# Designing a minibinder against a YdhG-like protein

A tyrosine juts from a strand of the target, a YdhG-like domain-containing protein, offering a binder both a broad aromatic face and a hydrogen-bonding partner. More tyrosines, arginines and short loops surround it.

Target sequence: MPEKSAPPSTTAKASARTSAKNAVKTVPTQISPLEFIDTADISETRRSDAAVLLELMAQETGQPATMWGPSIIGFGSYHYKYASGREGDAAAAGFSPRKASLVLYGLSSAPGVEPLLERLGKVKRGAGCIYVNKLADVDLDVLRELVRNGYRHMTTADIQSLQSQKGRSE

Starting binder, a helical protein of 66 residues: DFEDEMLELLESGLSPEQEFLMNPLFQAFSSEYPDADPEENSKLFVEFLYEYFGEEEFKAFLKEFQ

That tyrosine, the target's Tyr82, met Leu21, Leu25 and Phe61 of the starting binder. The binder's second helix made most of the contacts, while its third and fourth reached the target's Arg86. All structures and effects on binding described here came from calculation, not experiment. Each variant was compared with its parent, the best design up to that point.

## N23H and P24A

Together, N23H and P24A were predicted to weaken binding. Binder Asn23 had hydrogen-bonded to the target's Tyr78, whereas histidine only leaned against it. Binder Pro24 had nestled among target Tyr78, Tyr80 and Ala90; alanine gained a backbone hydrogen bond to Tyr78 but lost Ala90. The binder shifted, separating its Leu25 from target Tyr82. Either change could have loosened the fit.

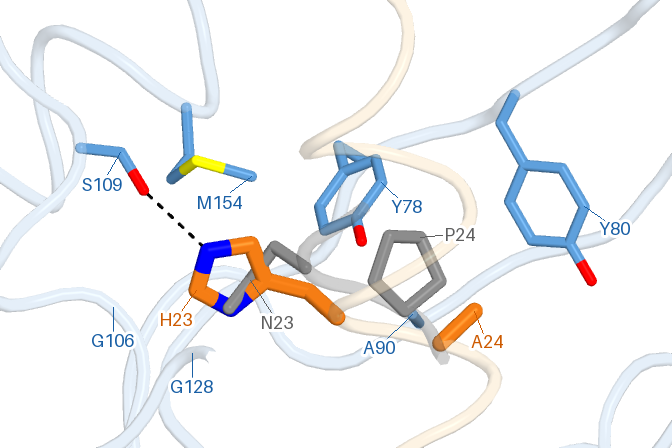
N23H and P24A near target Tyr78, Tyr80 and Met154, with old side chains gray, new ones orange and target residues blue. Dashes in these pictures mark polar contacts in a single prediction; a bond that most other predictions lack is treated as absent in the text.

## F53R and E57R

The calculation strongly disfavored F53R with E57R. In the parent, binder Phe53 rested against the target's Arg86, and binder Glu57 formed a salt bridge with it. The variant could not be placed reliably, but crowding positive charges around an arginine would plausibly replace attraction with repulsion.

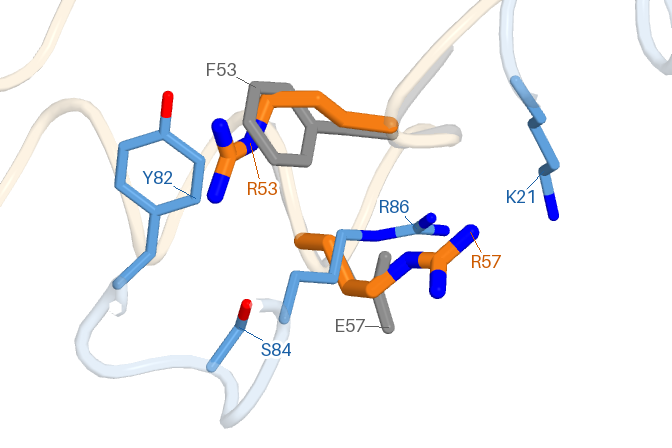
F53R and E57R laid onto the parent's pose, near target Tyr82, Ser84 and Arg86.

## L25F

On its own, L25F was predicted to weaken binding. The binder's Leu25, in helix 2, had lain against target Tyr82. A rigid phenyl ring may have been too bulky there, although the variant's position was too uncertain to confirm this.

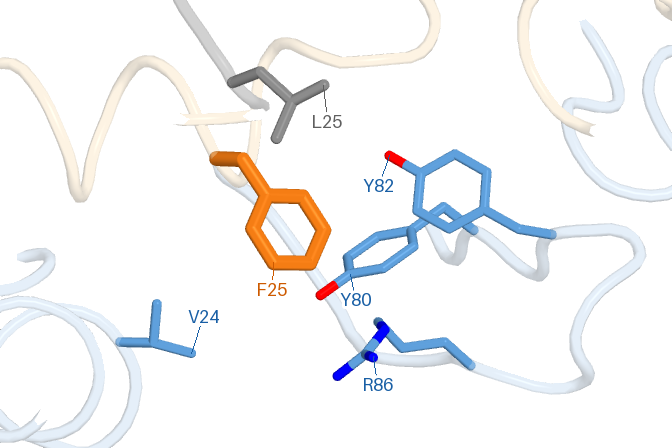
L25F beside target Tyr80, Tyr82 and Arg86.

## E32G and E57F

The pair E32G and E57F was disfavored by the calculation. It removed the side chain of binder Glu32, which had hydrogen-bonded to target Ser19, and the charge of binder Glu57, which had paired with target Arg86. No dependable binding arrangement emerged. The lost salt bridge was a reasonable suspect, but glycine can also destabilize a helix.

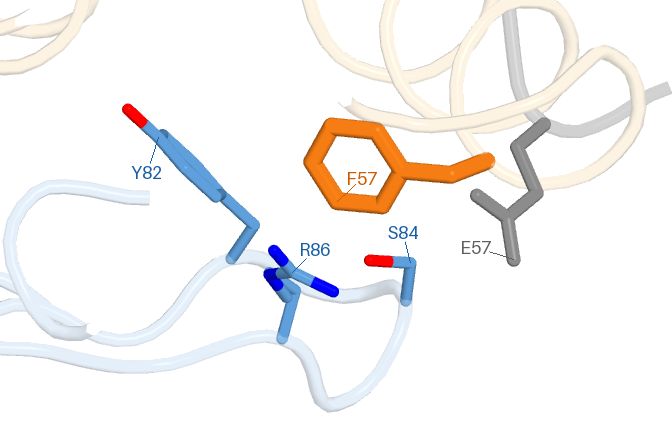
E57F beside target Tyr82, Ser84 and Arg86.

## S31E and E51S

S31E combined with E51S was predicted to strengthen binding, and this variant became the parent. Binder Ser31 had only grazed target Ile72 and Arg98. The longer glutamate lay against the target's Pro70 and Ile72, hydrogen-bonding to Ser71 and the local backbone. Binder position 51, in helix 3, had little contact before or after.

The binder also shifted, gaining hydrogen bonds from its Asp37 to target Ala127 and Tyr131 while its Asn23 lost target Tyr78. Better reach from position 31 may have helped, though neither change was isolated.

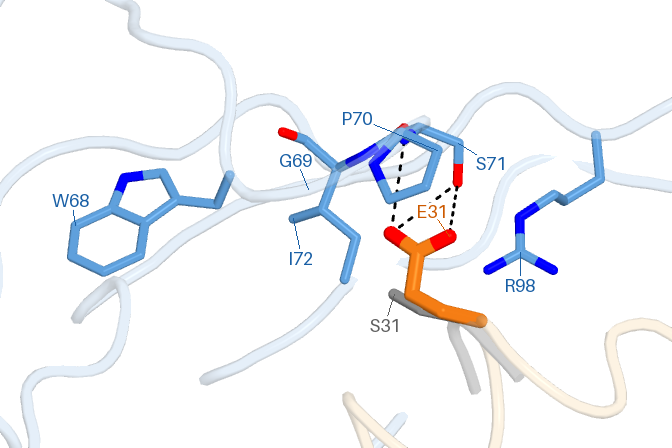
S31E beside target Pro70, Ser71, Ile72 and Arg98.

## P24K

The calculation disfavored P24K. Lysine at this binder position kept target Tyr80 and Ala90 and reached the backbone of Asp89, but gave up Tyr78. As the binder moved, its Leu21 lost a hydrogen bond to target Tyr82, and its Leu25 and Glu64 lost contact with that ring. Together with the alanine variant, this suggested that compact proline seated helix 2 particularly well.

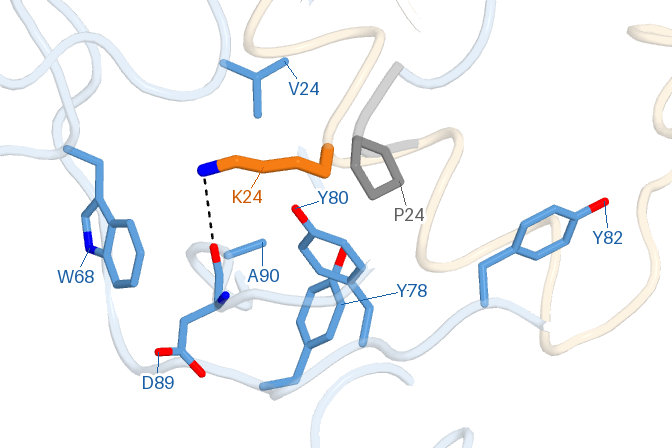
P24K among target Tyr78, Tyr80, Asp89 and Ala90.

## Y50Q and F53Y

Predicted binding weakened sharply with Y50Q and F53Y, both in the binder's helix 3. Glutamine lost the contact that Tyr50 had made with target Pro7. Tyrosine at binder position 53 kept the target's Arg86 but no longer touched Tyr82, and binder Glu57 left target Ser84. These modest losses did not readily explain so large an effect.

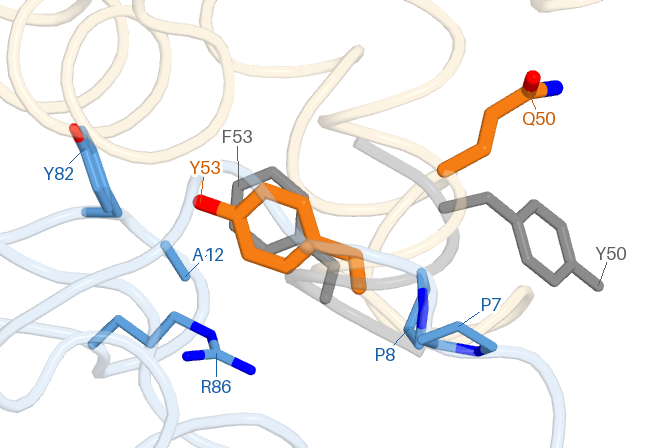
Y50Q and F53Y with target Pro7, Tyr82 and Arg86.

## E31M

E31M left predicted binding essentially unchanged, so glutamate was kept. Methionine traded the binder's hydrogen bonds to target Ser71 and Ile72 for contacts with the target's Trp68 and Gly69, while retaining Pro70. Apparently a long side chain could serve here through either polar or nonpolar contacts.

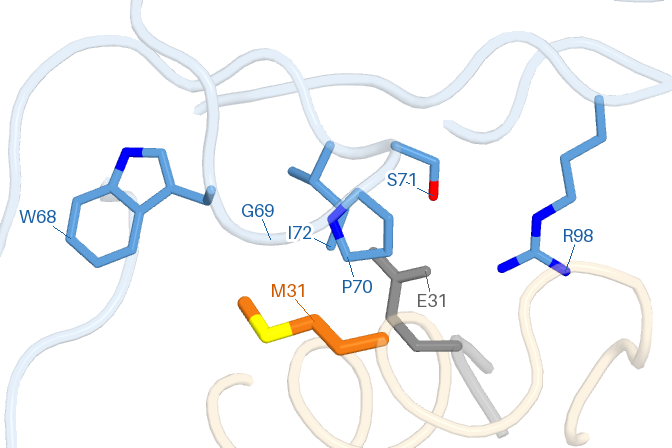
E31M beside target Trp68, Gly69, Pro70 and Ser71.

## Q27M

The calculation favored Q27M, which was carried forward. Binder Gln27, in helix 2, had sat against target Ile72 and Tyr105, and methionine touched the same residues. Binder Glu31 also settled against target Ser71. The likely advantage was chemical: methionine offered similar reach without pressing a polar amide against a largely hydrophobic patch.

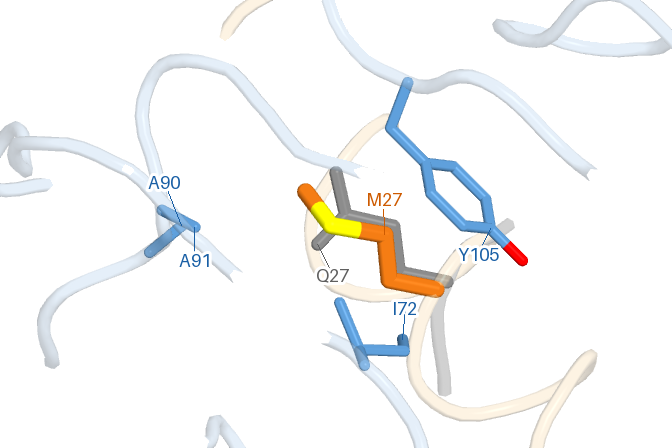
Q27M among target Ile72, Ala91 and Tyr105.

## F20W and A28F

F20W with A28F was neither favored nor disfavored, and the parent stayed. Binder Phe20 had contacted target Tyr78, Met154 and Ile159. Tryptophan kept Ile159 but exchanged the others for Ala157 and a hydrogen bond to His153. At binder position 28, where alanine had only brushed target Thr26, phenylalanine reached target Tyr80. Gains and losses may have canceled.

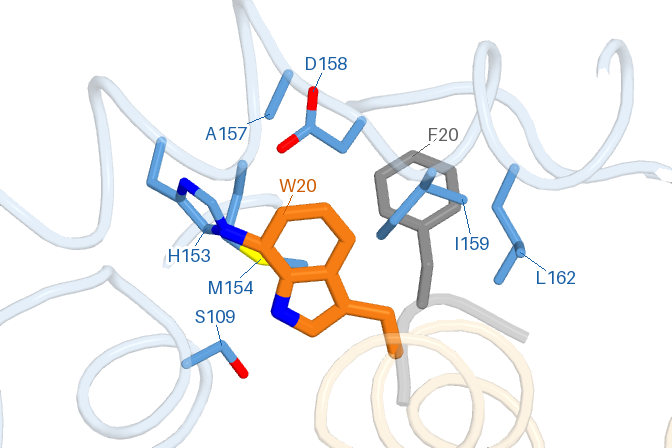
F20W near target His153, Met154, Ala157 and Ile159.

## E19N

The change E19N made no appreciable difference to predicted binding and was not kept. Binder Glu19 had hydrogen-bonded to Ser109 in a target loop, whereas the shorter asparagine simply touched it. That bond evidently contributed little, as is common when water can substitute for either partner.

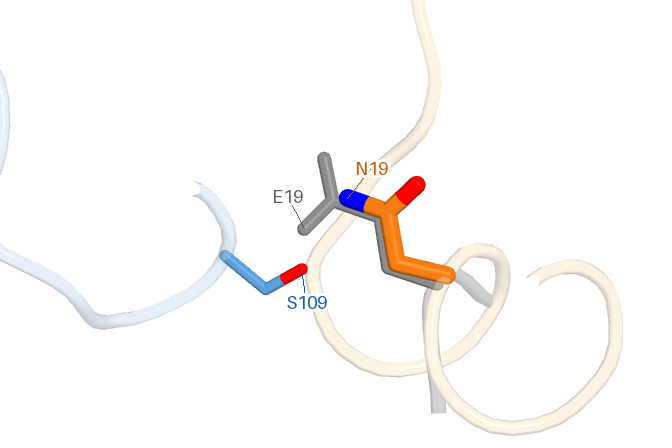
E19N beside target Ser109.

## F26Y and E32G

The calculation was indifferent to F26Y with E32G, so neither was adopted. Like the binder's Phe26, tyrosine covered target Ala127 and Gly128, and its hydroxyl found no new partner. Binder position 32 had no lasting contact as either glutamate or glycine. This tolerance pointed toward E57F as the cause of the earlier loss alongside E32G, although the parents differed.

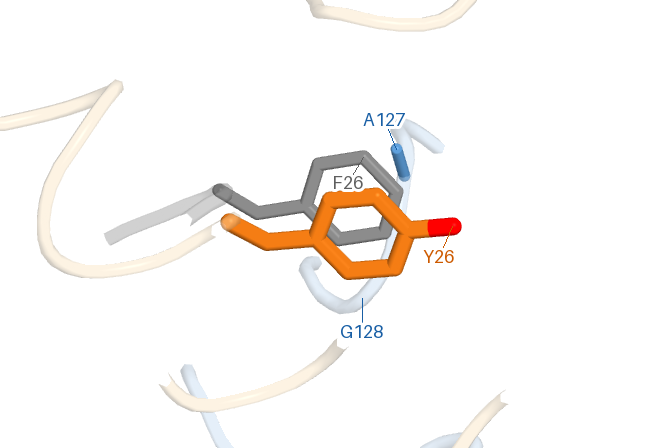
F26Y against target Ala127 and Gly128.

## E17Y and F53L

E17Y and F53L were jointly favored by the calculation, giving a new parent. Binder Glu17 had touched only target Leu162, whereas tyrosine spread across Ile159, Leu162 and Gln163 on a target helix. An aromatic ring plausibly suited this largely nonpolar surface better than a carboxylate. The binder shifted, its Pro16 gaining a backbone hydrogen bond to target His153 and its Asn23 regaining target Tyr78 and Met154.

Leucine at binder position 53 kept target Arg86 but lost Tyr82, as tyrosine had, so losing that contact was not necessarily costly. The credit could not be divided between the changes.

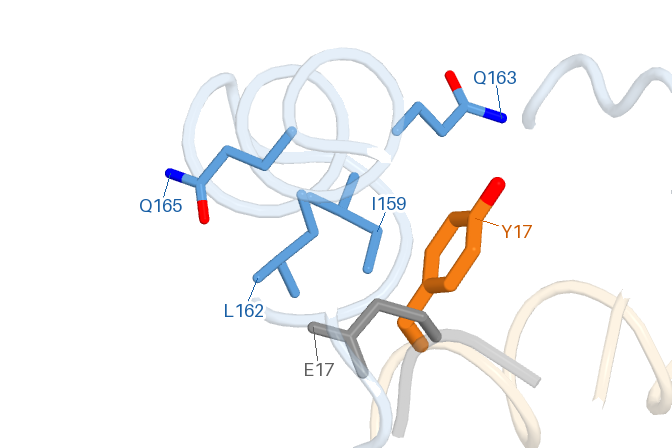
E17Y against target Ile159, Leu162 and Gln163.

## F20Y and E57Q

F20Y paired with E57Q was predicted to weaken binding. Tyrosine at binder position 20 kept most of phenylalanine's contacts and added a hydrogen bond to the backbone of target His79. Glutamine at binder position 57 still hydrogen-bonded to target Arg86 but could not form a salt bridge. The binder moved, undoing the hydrogen bonds of its Pro16 and Asn23. The missing charge fitted the other results at position 57, though the new hydroxyl may have contributed.

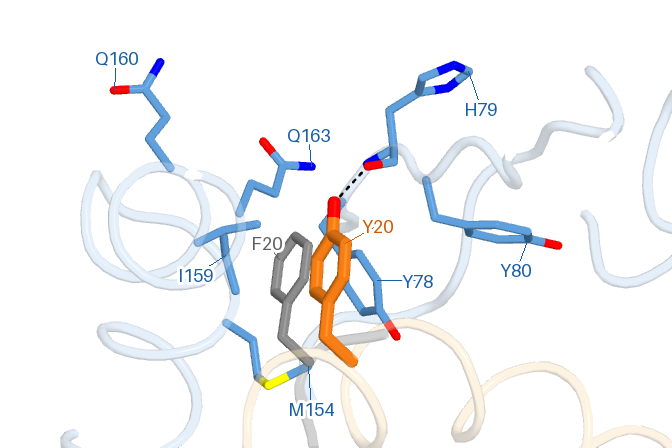
F20Y among target Tyr78, His79, Met154 and Ile159.

## M27V

M27V was disfavored by the calculation. The binder's methionine had spanned target Ile72, Ala91 and Tyr105, but valine reached only Tyr105. The binder shifted, and its Pro16 and Phe20 lost backbone hydrogen bonds to the target. Hydrophobicity alone therefore seemed insufficient: the site also called for length, and β-branched valine is less comfortable in a helix.

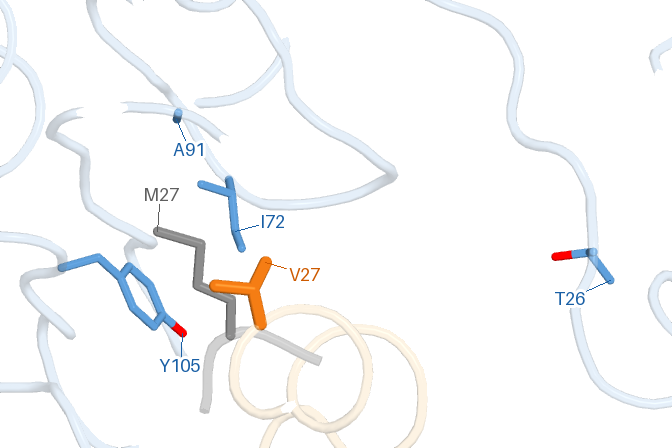
M27V near target Ile72, Ala91 and Tyr105.

## A28N and Y52W

Weaker binding was predicted for A28N with Y52W. Binder Ala28 and Tyr52 had made little or no contact. Asparagine now hydrogen-bonded to target Lys25 and Thr26, while tryptophan met target residues 22–24 and Arg86. Meanwhile, binder Pro16 and Asn23 lost their hydrogen bonds to target His153 and Tyr78. New contacts near the target's N-terminus may have come at the expense of the main interface.

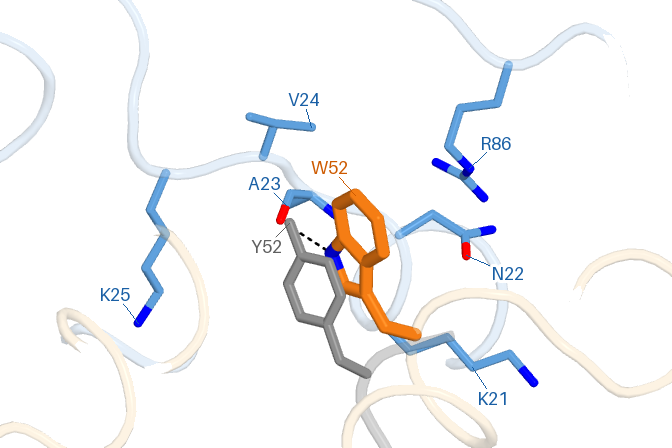
Y52W near target Asn22, Ala23, Val24 and Arg86.

## The final design

The best design was the parent formed by E17Y and F53L, which also carried Q27M, S31E and E51S. The calculation favored it over the start by a wide margin and modeled its interface with confidence.

Final sequence: DFEDEMLELLESGLSPYQEFLMNPLFMAFSEEYPDADPEENSKLFVEFLYSYLGEEEFKAFLKEFQ

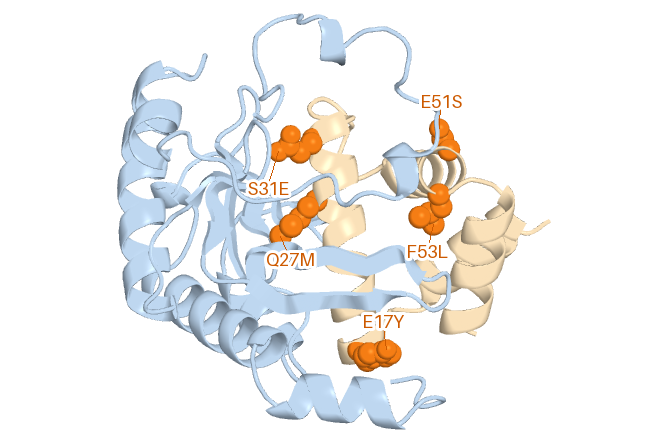
The final complex, with the target pale blue, the binder pale orange and side chains that differ from the start as orange spheres.

## What this target wants

The predictions favored a binder whose helix 2 laid closely fitting, mostly nonpolar side chains across the target. The clearest case was binder position 27, where long, flexible methionine suited target Ile72 and Tyr105 better than glutamine or valine. Binder Pro24 fitted target Tyr80 and Ala90, and Leu25 fitted Tyr82. Aromatic rings at binder positions 17 and 20 covered the surface around target Ile159, with Asn23 bonding to target Tyr78 nearby. Binder position 31 accepted a long side chain, glutamate or methionine, beside target Pro70.

Around the target's Arg86, the predictions favored glutamate at binder position 57 and a nonpolar leucine or phenylalanine at 53. Every variant lacking that glutamate fared worse, although each carried a second change. Binder positions 19, 26 and 32 appeared more forgiving.

The predictions argued against positive charge near target Arg86, replacing binder Pro24, enlarging Leu25 or shortening Met27. Extra hydrogen bonds were no guarantee of stronger predicted binding, especially when they came with a loss of established contacts along helix 2.